# Side-chain choices in a minibinder for bacterial 8-oxo-dGTP diphosphatase

The target, a bacterial 8-oxo-dGTP diphosphatase: MNIISVSAGIILNDRKEILLTERISTDKIFSGWEFPGGKLEKDENAEQALIRELKEELNVLVKVESYCLDAIHHYPNISVNLTAFYCRIVSGEPNLIVHNGLKWVKYNELLSYQLLPADIPIAKKIIEDFKNAKN

The 72-residue starting binder: DEAGLNAIIDYEFLRILLNQSKDPKRRKAVLRAMVTYEKKFEKLAKAGDEYVKEYMAKNEGILRGVKEELAQ

A model of the two together, with the target as the first chain:
């Protein structure tokens, strides 16, 4: 059990801002910002898992628009593969069910937030994607 | 299930923070947080979380070492 499959949502609003959610440890010894999502369950693909997790965590229904990347992060004793998708909210407004905070962030400001290590490659890819779309 | 994965990821991050903590007061705070997660692992394992059970079994030495260091 070395690599855990996780989906992550790059949720864009009409202003092209991206939703970051804040996670804080149980004893509040650390906090970090992440792209919301969660672990794939049996018989789910990554898109199905993302849609389910965002409903559970934020009470929103999303439409997956496109694949962004797979990013593998190695912690000392486990590895996580994040499959990230661009998506948009089709119903609901995000609220804090399990997260400590919410922020809509411009793409070029993503790296100014203290992201969890596994989410940093996703932020870099988003910045690259937005720059390429301007060209 | 999801609670178990998130707890494991948090614990793994606390291990990174522990290795970076040179100040004894900071180090103790990290160790106490790690013990809190170890108790959460015990509850999840008793509740039947096989993923947490496997993690605990593979990491027994680290889990014990945290408690031993904090006891000093």

Binder helix 1 lay across the site, touching target Arg23 and Phe30, the Tyr75 to Ile78 turn, and Ile4 and Lys39. Helix 2 met the target's Ser25 to Ile29 loop, while helix 3 reached target Ile4, Asn77 and Ile78.

Every structure and outcome here reflects a computed view of the interface, not a bench measurement. Each trial edited the parent sequence, meaning the best design up to that point, and was compared with it. Residues belong to the binder unless marked as the target's.

## The target's Phe30 and Tyr75 to Ile78 turn

Put simply, Phe13Ile made the predicted binding far tighter. Phe13 had rested against target Phe30 and Pro117, whereas isoleucine kept the former and traded the latter for target Tyr75. A compact, branched side chain probably fitted better between these aromatics. Although Asp1 lost its salt bridge to target Lys39, this variant became the parent sequence.

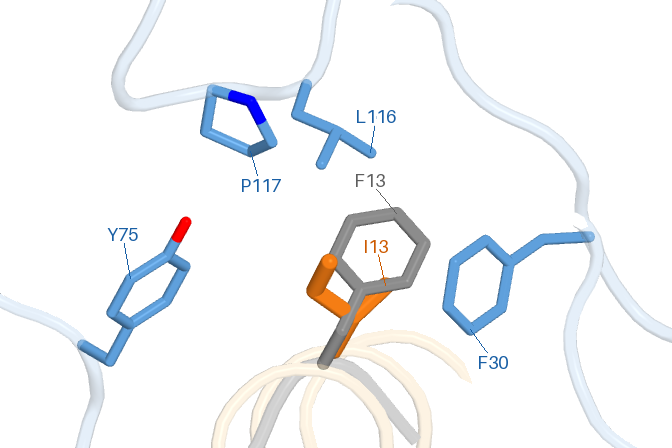
Phe13Ile with target Phe30, Tyr75, Leu116 and Pro117, showing the old side chain in gray, the new in orange and target residues in blue. Here and below, any dashes link polar atoms that lie close in one sampled model; only those that persist from model to model count as bonds in the text.

Predicted affinity for Ile8Trp dropped sharply. Tryptophan touched target Ile78 just as isoleucine had, but Ile13 lost contact with target Tyr75. The bulky ring may have nudged helix 1 out of position.

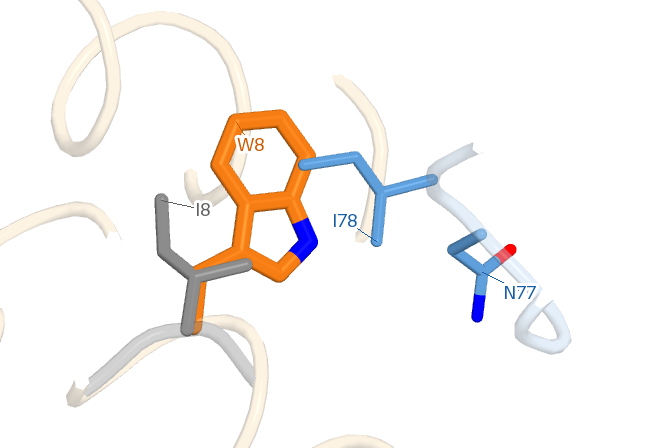
Ile8Trp beside target Asn77 and Ile78.

Next to the parent sequence, Asn59Glu was predicted to bind worse. Both side chains reached from helix 3 to target Asn77, so the contacts offered no clear explanation.

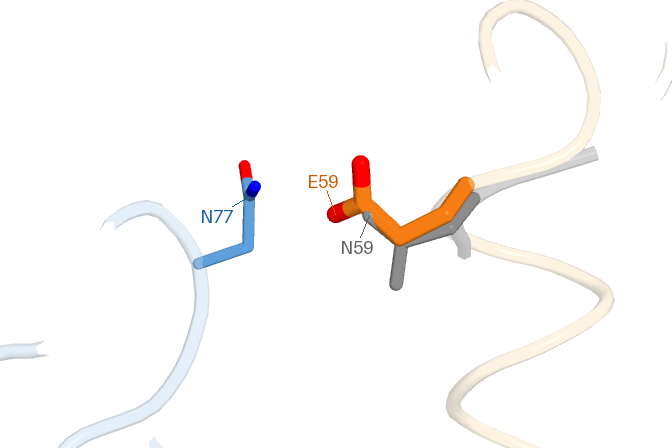
Asn59Glu beside target Asn77.

Asn6Gln with Ile8Phe gave a much weaker predicted binder, which could not be placed reliably on the target. In the parent sequence, Asn6 hydrogen-bonded to target Arg23 and Ile8 touched target Ile78. Another aromatic at position 8 was a plausible cause, but the pairing left that unproven.

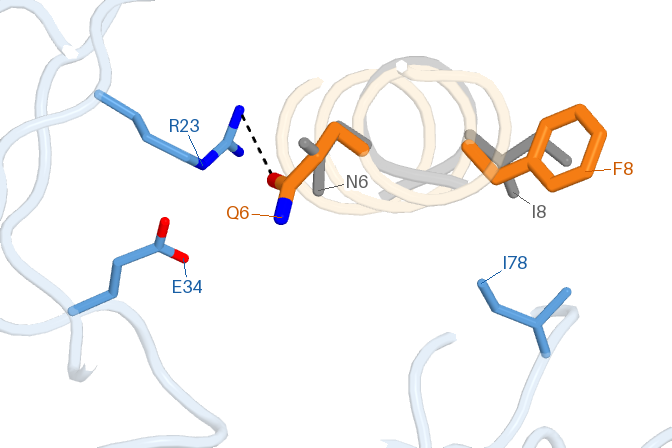
Asn6Gln and Ile8Phe with target Arg23, Glu34 and Ile78.

Asp1Glu with Ile8Leu left the modelled grip about as before. Asp1 had only grazed target Lys39, and its replacement sat near the like-charged target Glu41. Leucine made less contact with target Ile78, and Glu12 lost a hydrogen bond to target Asn77. These shifts seemed tolerable, but neither edit was kept.

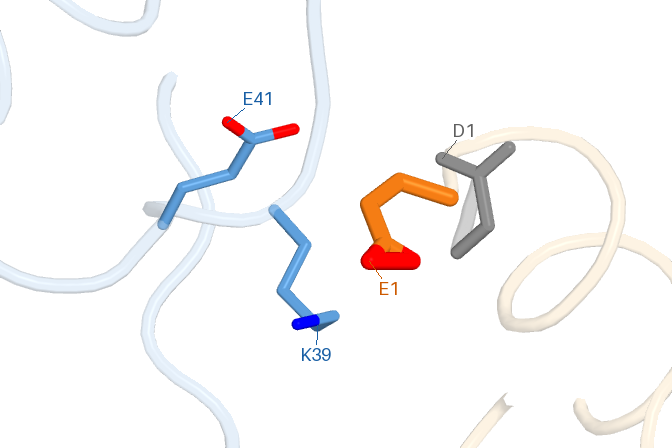
Asp1Glu near target Lys39 and Glu41.

With Ile13Lys and Asn59His, predicted affinity fell steeply, and no dependable binding arrangement emerged. Ile13 had sat against target Phe30 and Tyr75, and Asn59 against target Asn77. Burying a charge in that aromatic patch could have been costly, though histidine may also have contributed.

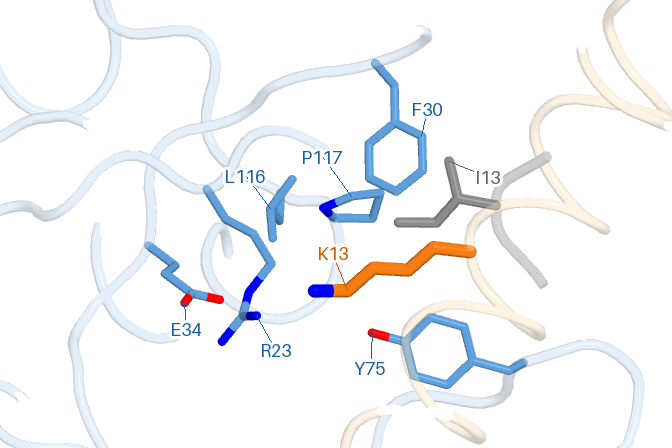
Ile13Lys among target Arg23, Phe30, Glu34, Tyr75, Leu116 and Pro117.

## The target's Arg23 and Ser25 to Ile29 loop

Compared with the parent sequence, Ile9Ala with Thr36Ser was expected to bind far worse, and its placement was uncertain. Ile9 had contacted target Tyr75, while Thr36 on helix 2 had met target Thr26. Both edits trimmed away nonpolar surface, which likely loosened the fit at one or both spots.

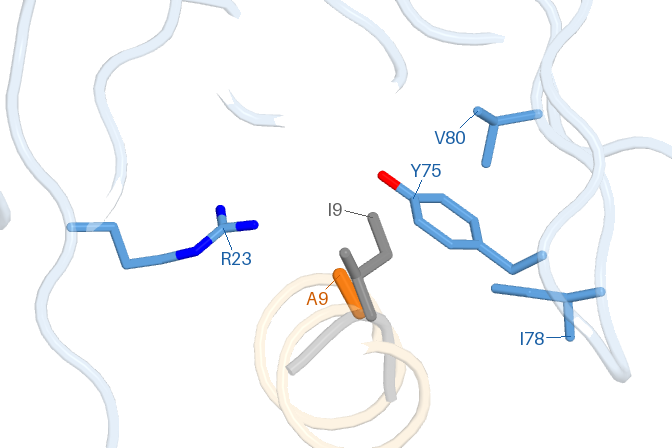
Ile9Ala laid onto the earlier design's pose, with target Arg23, Tyr75, Ile78 and Val80.

The Asn6Glu and Asp10Lys variant was a much weaker binder in the prediction. The salt bridge to target Arg23 moved from Asp10 to Glu6, replacing Asn6's hydrogen bond. Lys10 touched target Arg23 and Phe30 and hydrogen-bonded to the target's Ile24 backbone. A positive charge beside arginine may have outweighed those contacts, though neither edit was tested alone.

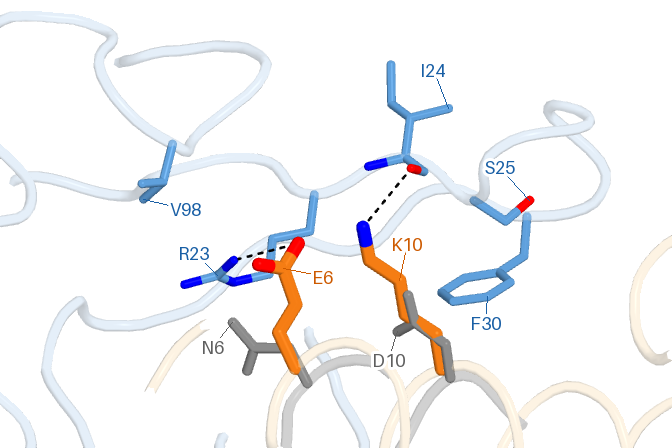
Asp10Lys and Asn6Glu with target Arg23, Ile24, Ser25, Phe30 and Val98.

## The target loops around Asn77 and Thr26

Ile8Val left the binder sticking about as tightly in the model, and was not carried forward. Valine still reached target Ile78, suggesting that a modest aliphatic group was enough here.

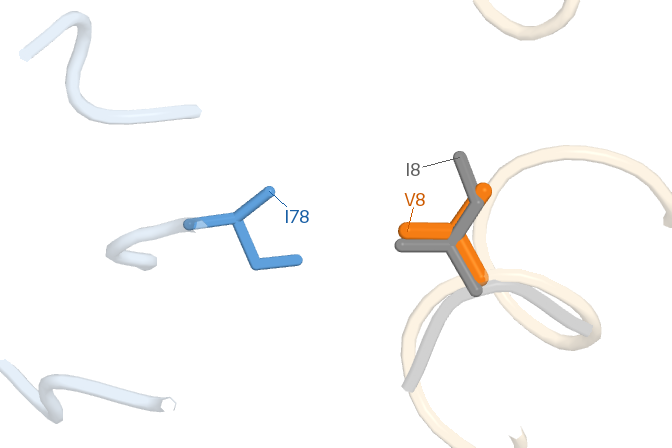
Ile8Val beside target Ile78.

Computed affinity for Ala33Lys with Lys40Leu, both on helix 2, went far down. Ala33 had nestled against target Asp27; lysine instead touched target Thr26 and hydrogen-bonded to the target's Ser25 backbone. Position 40 gave up its faint contact with target Thr26, while Thr36 lost that same partner and Tyr37 lost its hydrogen bond to that residue's backbone. Together, the edits apparently unsettled the loop's fit against the helix.

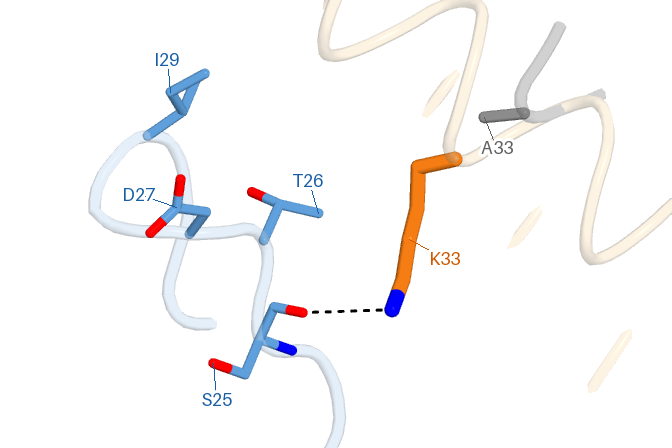
Ala33Lys with target Ser25, Thr26, Asp27 and Ile29.

Against the parent sequence, Arg15Leu was predicted to bind far better. This helix 1 position exchanged a hydrogen bond to target Asn77 for nonpolar contact with target Pro76. Covering the proline ring was probably worth more than a bond from a flexible, strongly hydrated arginine. Leu15 joined Ile13 in the parent sequence.

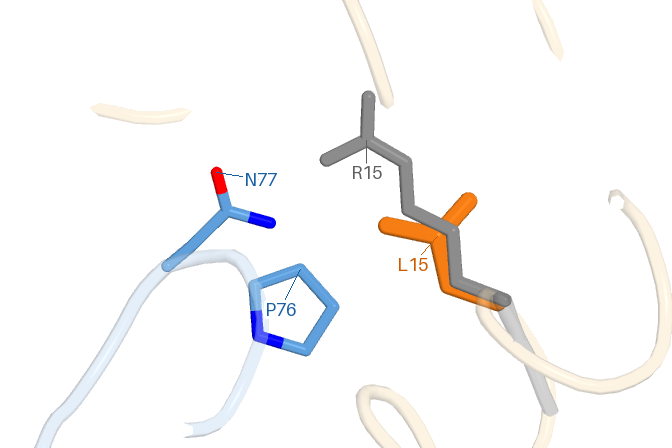
Arg15Leu beside target Pro76 and Asn77.

## Along binder helices 1 and 2

Leu17Arg with Lys58Ile made a weaker predicted binder. Arginine retained leucine's contact with target Phe30 and added a hydrogen bond to the target's Ile29 backbone. On helix 3, position 58 lost a marginal contact with target Met1. Charge may have suited the greasy surface at position 17 poorly, but the two effects could not be separated.

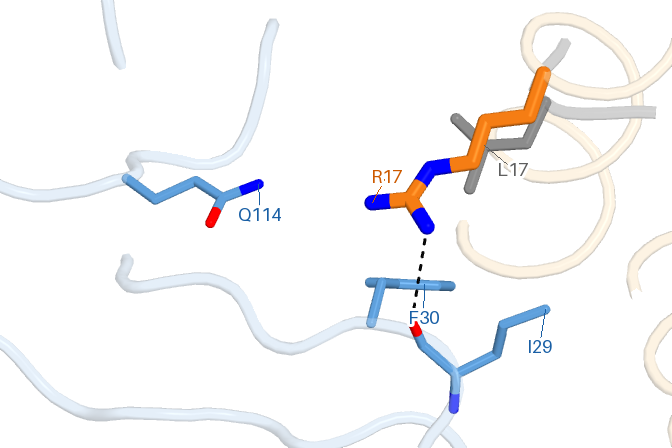
Leu17Arg with target Ile29, Phe30 and Gln114.

Glu12Ile with Leu17Met greatly loosened predicted binding, leaving no trustworthy docked structure. Glu12 had lain along target Tyr75 to Ile78, hydrogen-bonding to the backbone and side chain of target Asn77. Isoleucine's side chain could not supply those bonds, and methionine might also have disturbed the contact with target Phe30.

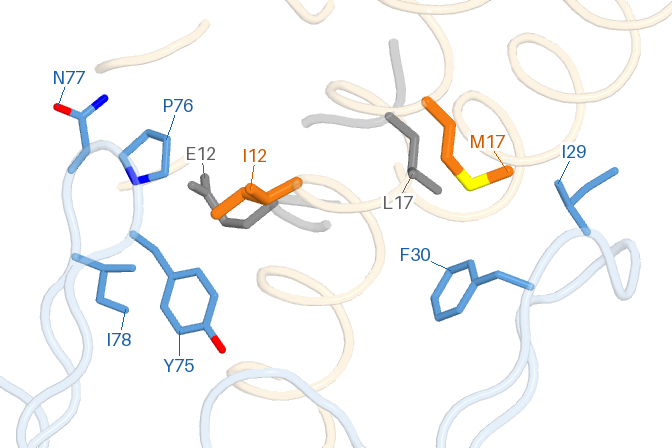
Glu12Ile and Leu17Met with target Ile29, Phe30 and Tyr75 to Ile78.

Predicted affinity for Glu12Arg plunged, and the binder's position was again unresolved. This single edit pointed to glutamate itself: the target's Asn77 turn probably needed a hydrogen-bond acceptor where arginine offered a longer, positively charged donor.

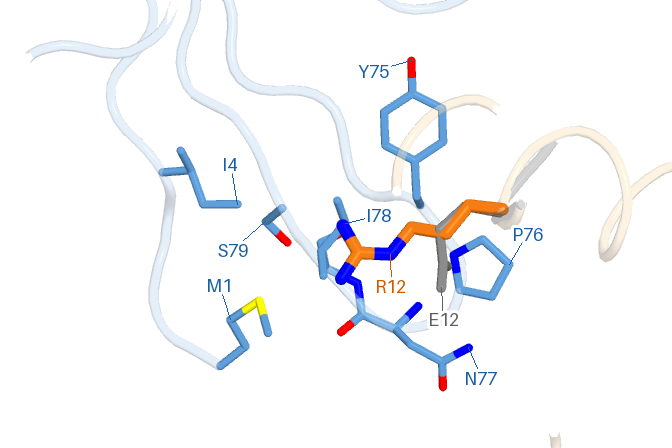
Glu12Arg laid onto the earlier design's pose, with target Met1, Ile4 and Tyr75 to Ser79.

Relative to the parent sequence, Ala33Tyr with Tyr37Ser bound far worse in the model. Tyr33 kept contact with target Asp27 and added target Ile29, but Ser37 lacked Tyr37's hydrogen bonds to target Thr26. Thr36 also lost target Thr26, and Ile13 lost target Tyr75. The new ring seemingly could not stand in for the old one, though either edit could have done the damage.

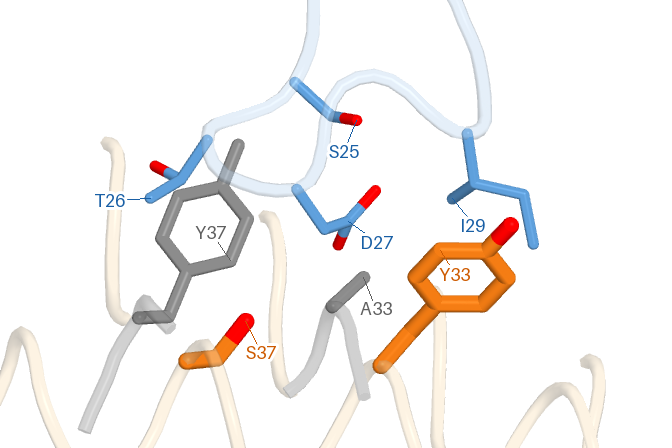
Ala33Tyr and Tyr37Ser with target Ser25, Thr26, Asp27 and Ile29.

Ile13Tyr was computed to be a weaker binder than the parent sequence. Like the original phenylalanine, tyrosine touched target Phe30 and Pro117 and missed target Tyr75. That supported the idea that an aromatic ring was a poorer shape for this spot.

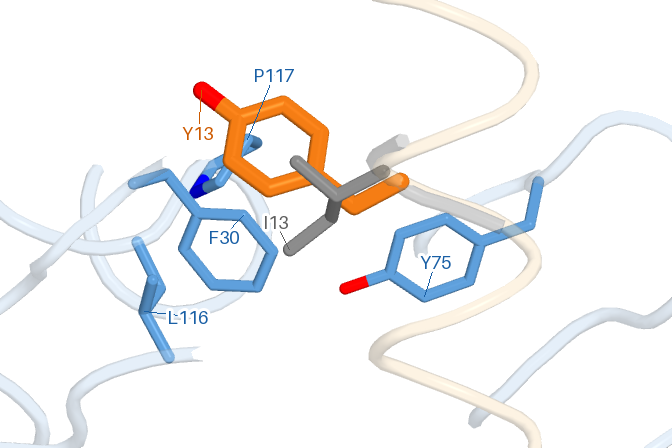
Ile13Tyr among target Phe30, Tyr75, Leu116 and Pro117.

## The target strands at Ile4, Lys39 and Arg23

Val30Ile with Tyr51Leu tightened predicted binding, and both entered the parent sequence. Position 30 on helix 2 only skimmed target Ile29 either way. On helix 3, Leu51 kept target Ile4 and added target Lys39, which Glu2 now touched too, while Tyr55 lost target Ile78. Leucine may have suited the lysine's hydrocarbon stem, but neither edit could be credited alone.

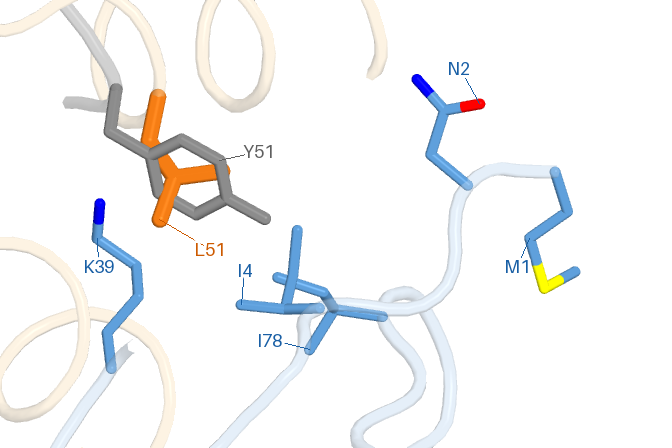
Tyr51Leu with target Met1, Asn2, Ile4, Lys39 and Ile78.

Predicted affinity for Asp10Leu stayed about the same, so Asp10 was retained. Leucine gave up the salt bridge to target Arg23 but still lay against target Phe30. Either that bridge contributed little or nonpolar contact made up for it.

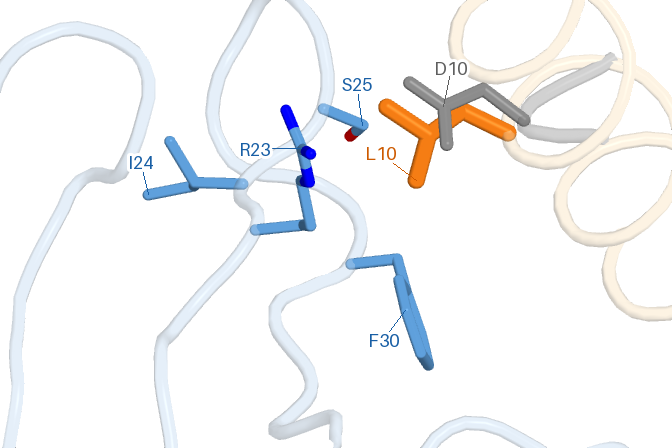
Asp10Leu with target Arg23, Ile24, Ser25 and Phe30.

## The whole interface

The best design carried Phe13Ile, Arg15Leu, Val30Ile and Tyr51Leu, and was predicted to bind far better than the start, with a confidently modelled interface.

Its sequence: DEAGLNAIIDYEILLILLNQSKDPKRRKAILRAMVTYEKKFEKLAKAGDELVKEYMAKNEGILRGVKEELAQ

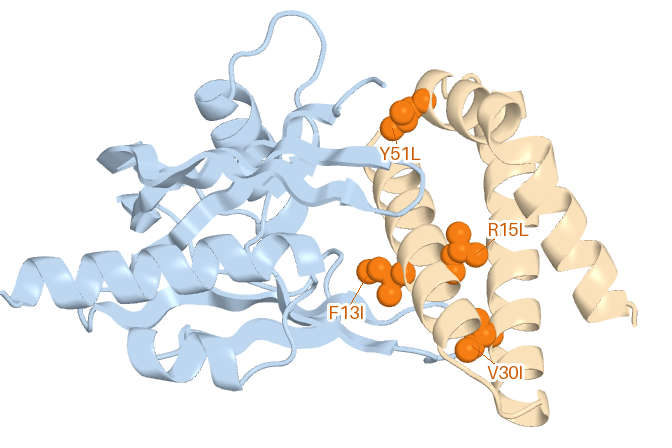
The final complex, with the target pale blue, the binder pale orange and side chains that differ from the start as orange spheres.

The predictions favored aliphatic side chains around a polar anchor on helix 1. The clearest preferences were Ile13 against target Phe30 and Tyr75, Leu15 over target Pro76, and Glu12 hydrogen-bonded to target Asn77. Position 8 accepted modest aliphatic residues, and position 10 took aspartate or leucine.

Paired edits gave less direct support for Asn6 at target Arg23, Ile9 at target Tyr75, Leu17 at target Phe30, and the combination of Ile30 and Leu51. They also favored keeping a small Ala33, Thr36 and a hydrogen-bonding Tyr37 against the target's Thr26 loop.

The predictions disfavored aromatics at positions 8 and 13, arginine at 12 and glutamate at 59. Every pair that put a positive charge at 10, 13, 17 or 33 also fared worse, even when it gained a hydrogen bond.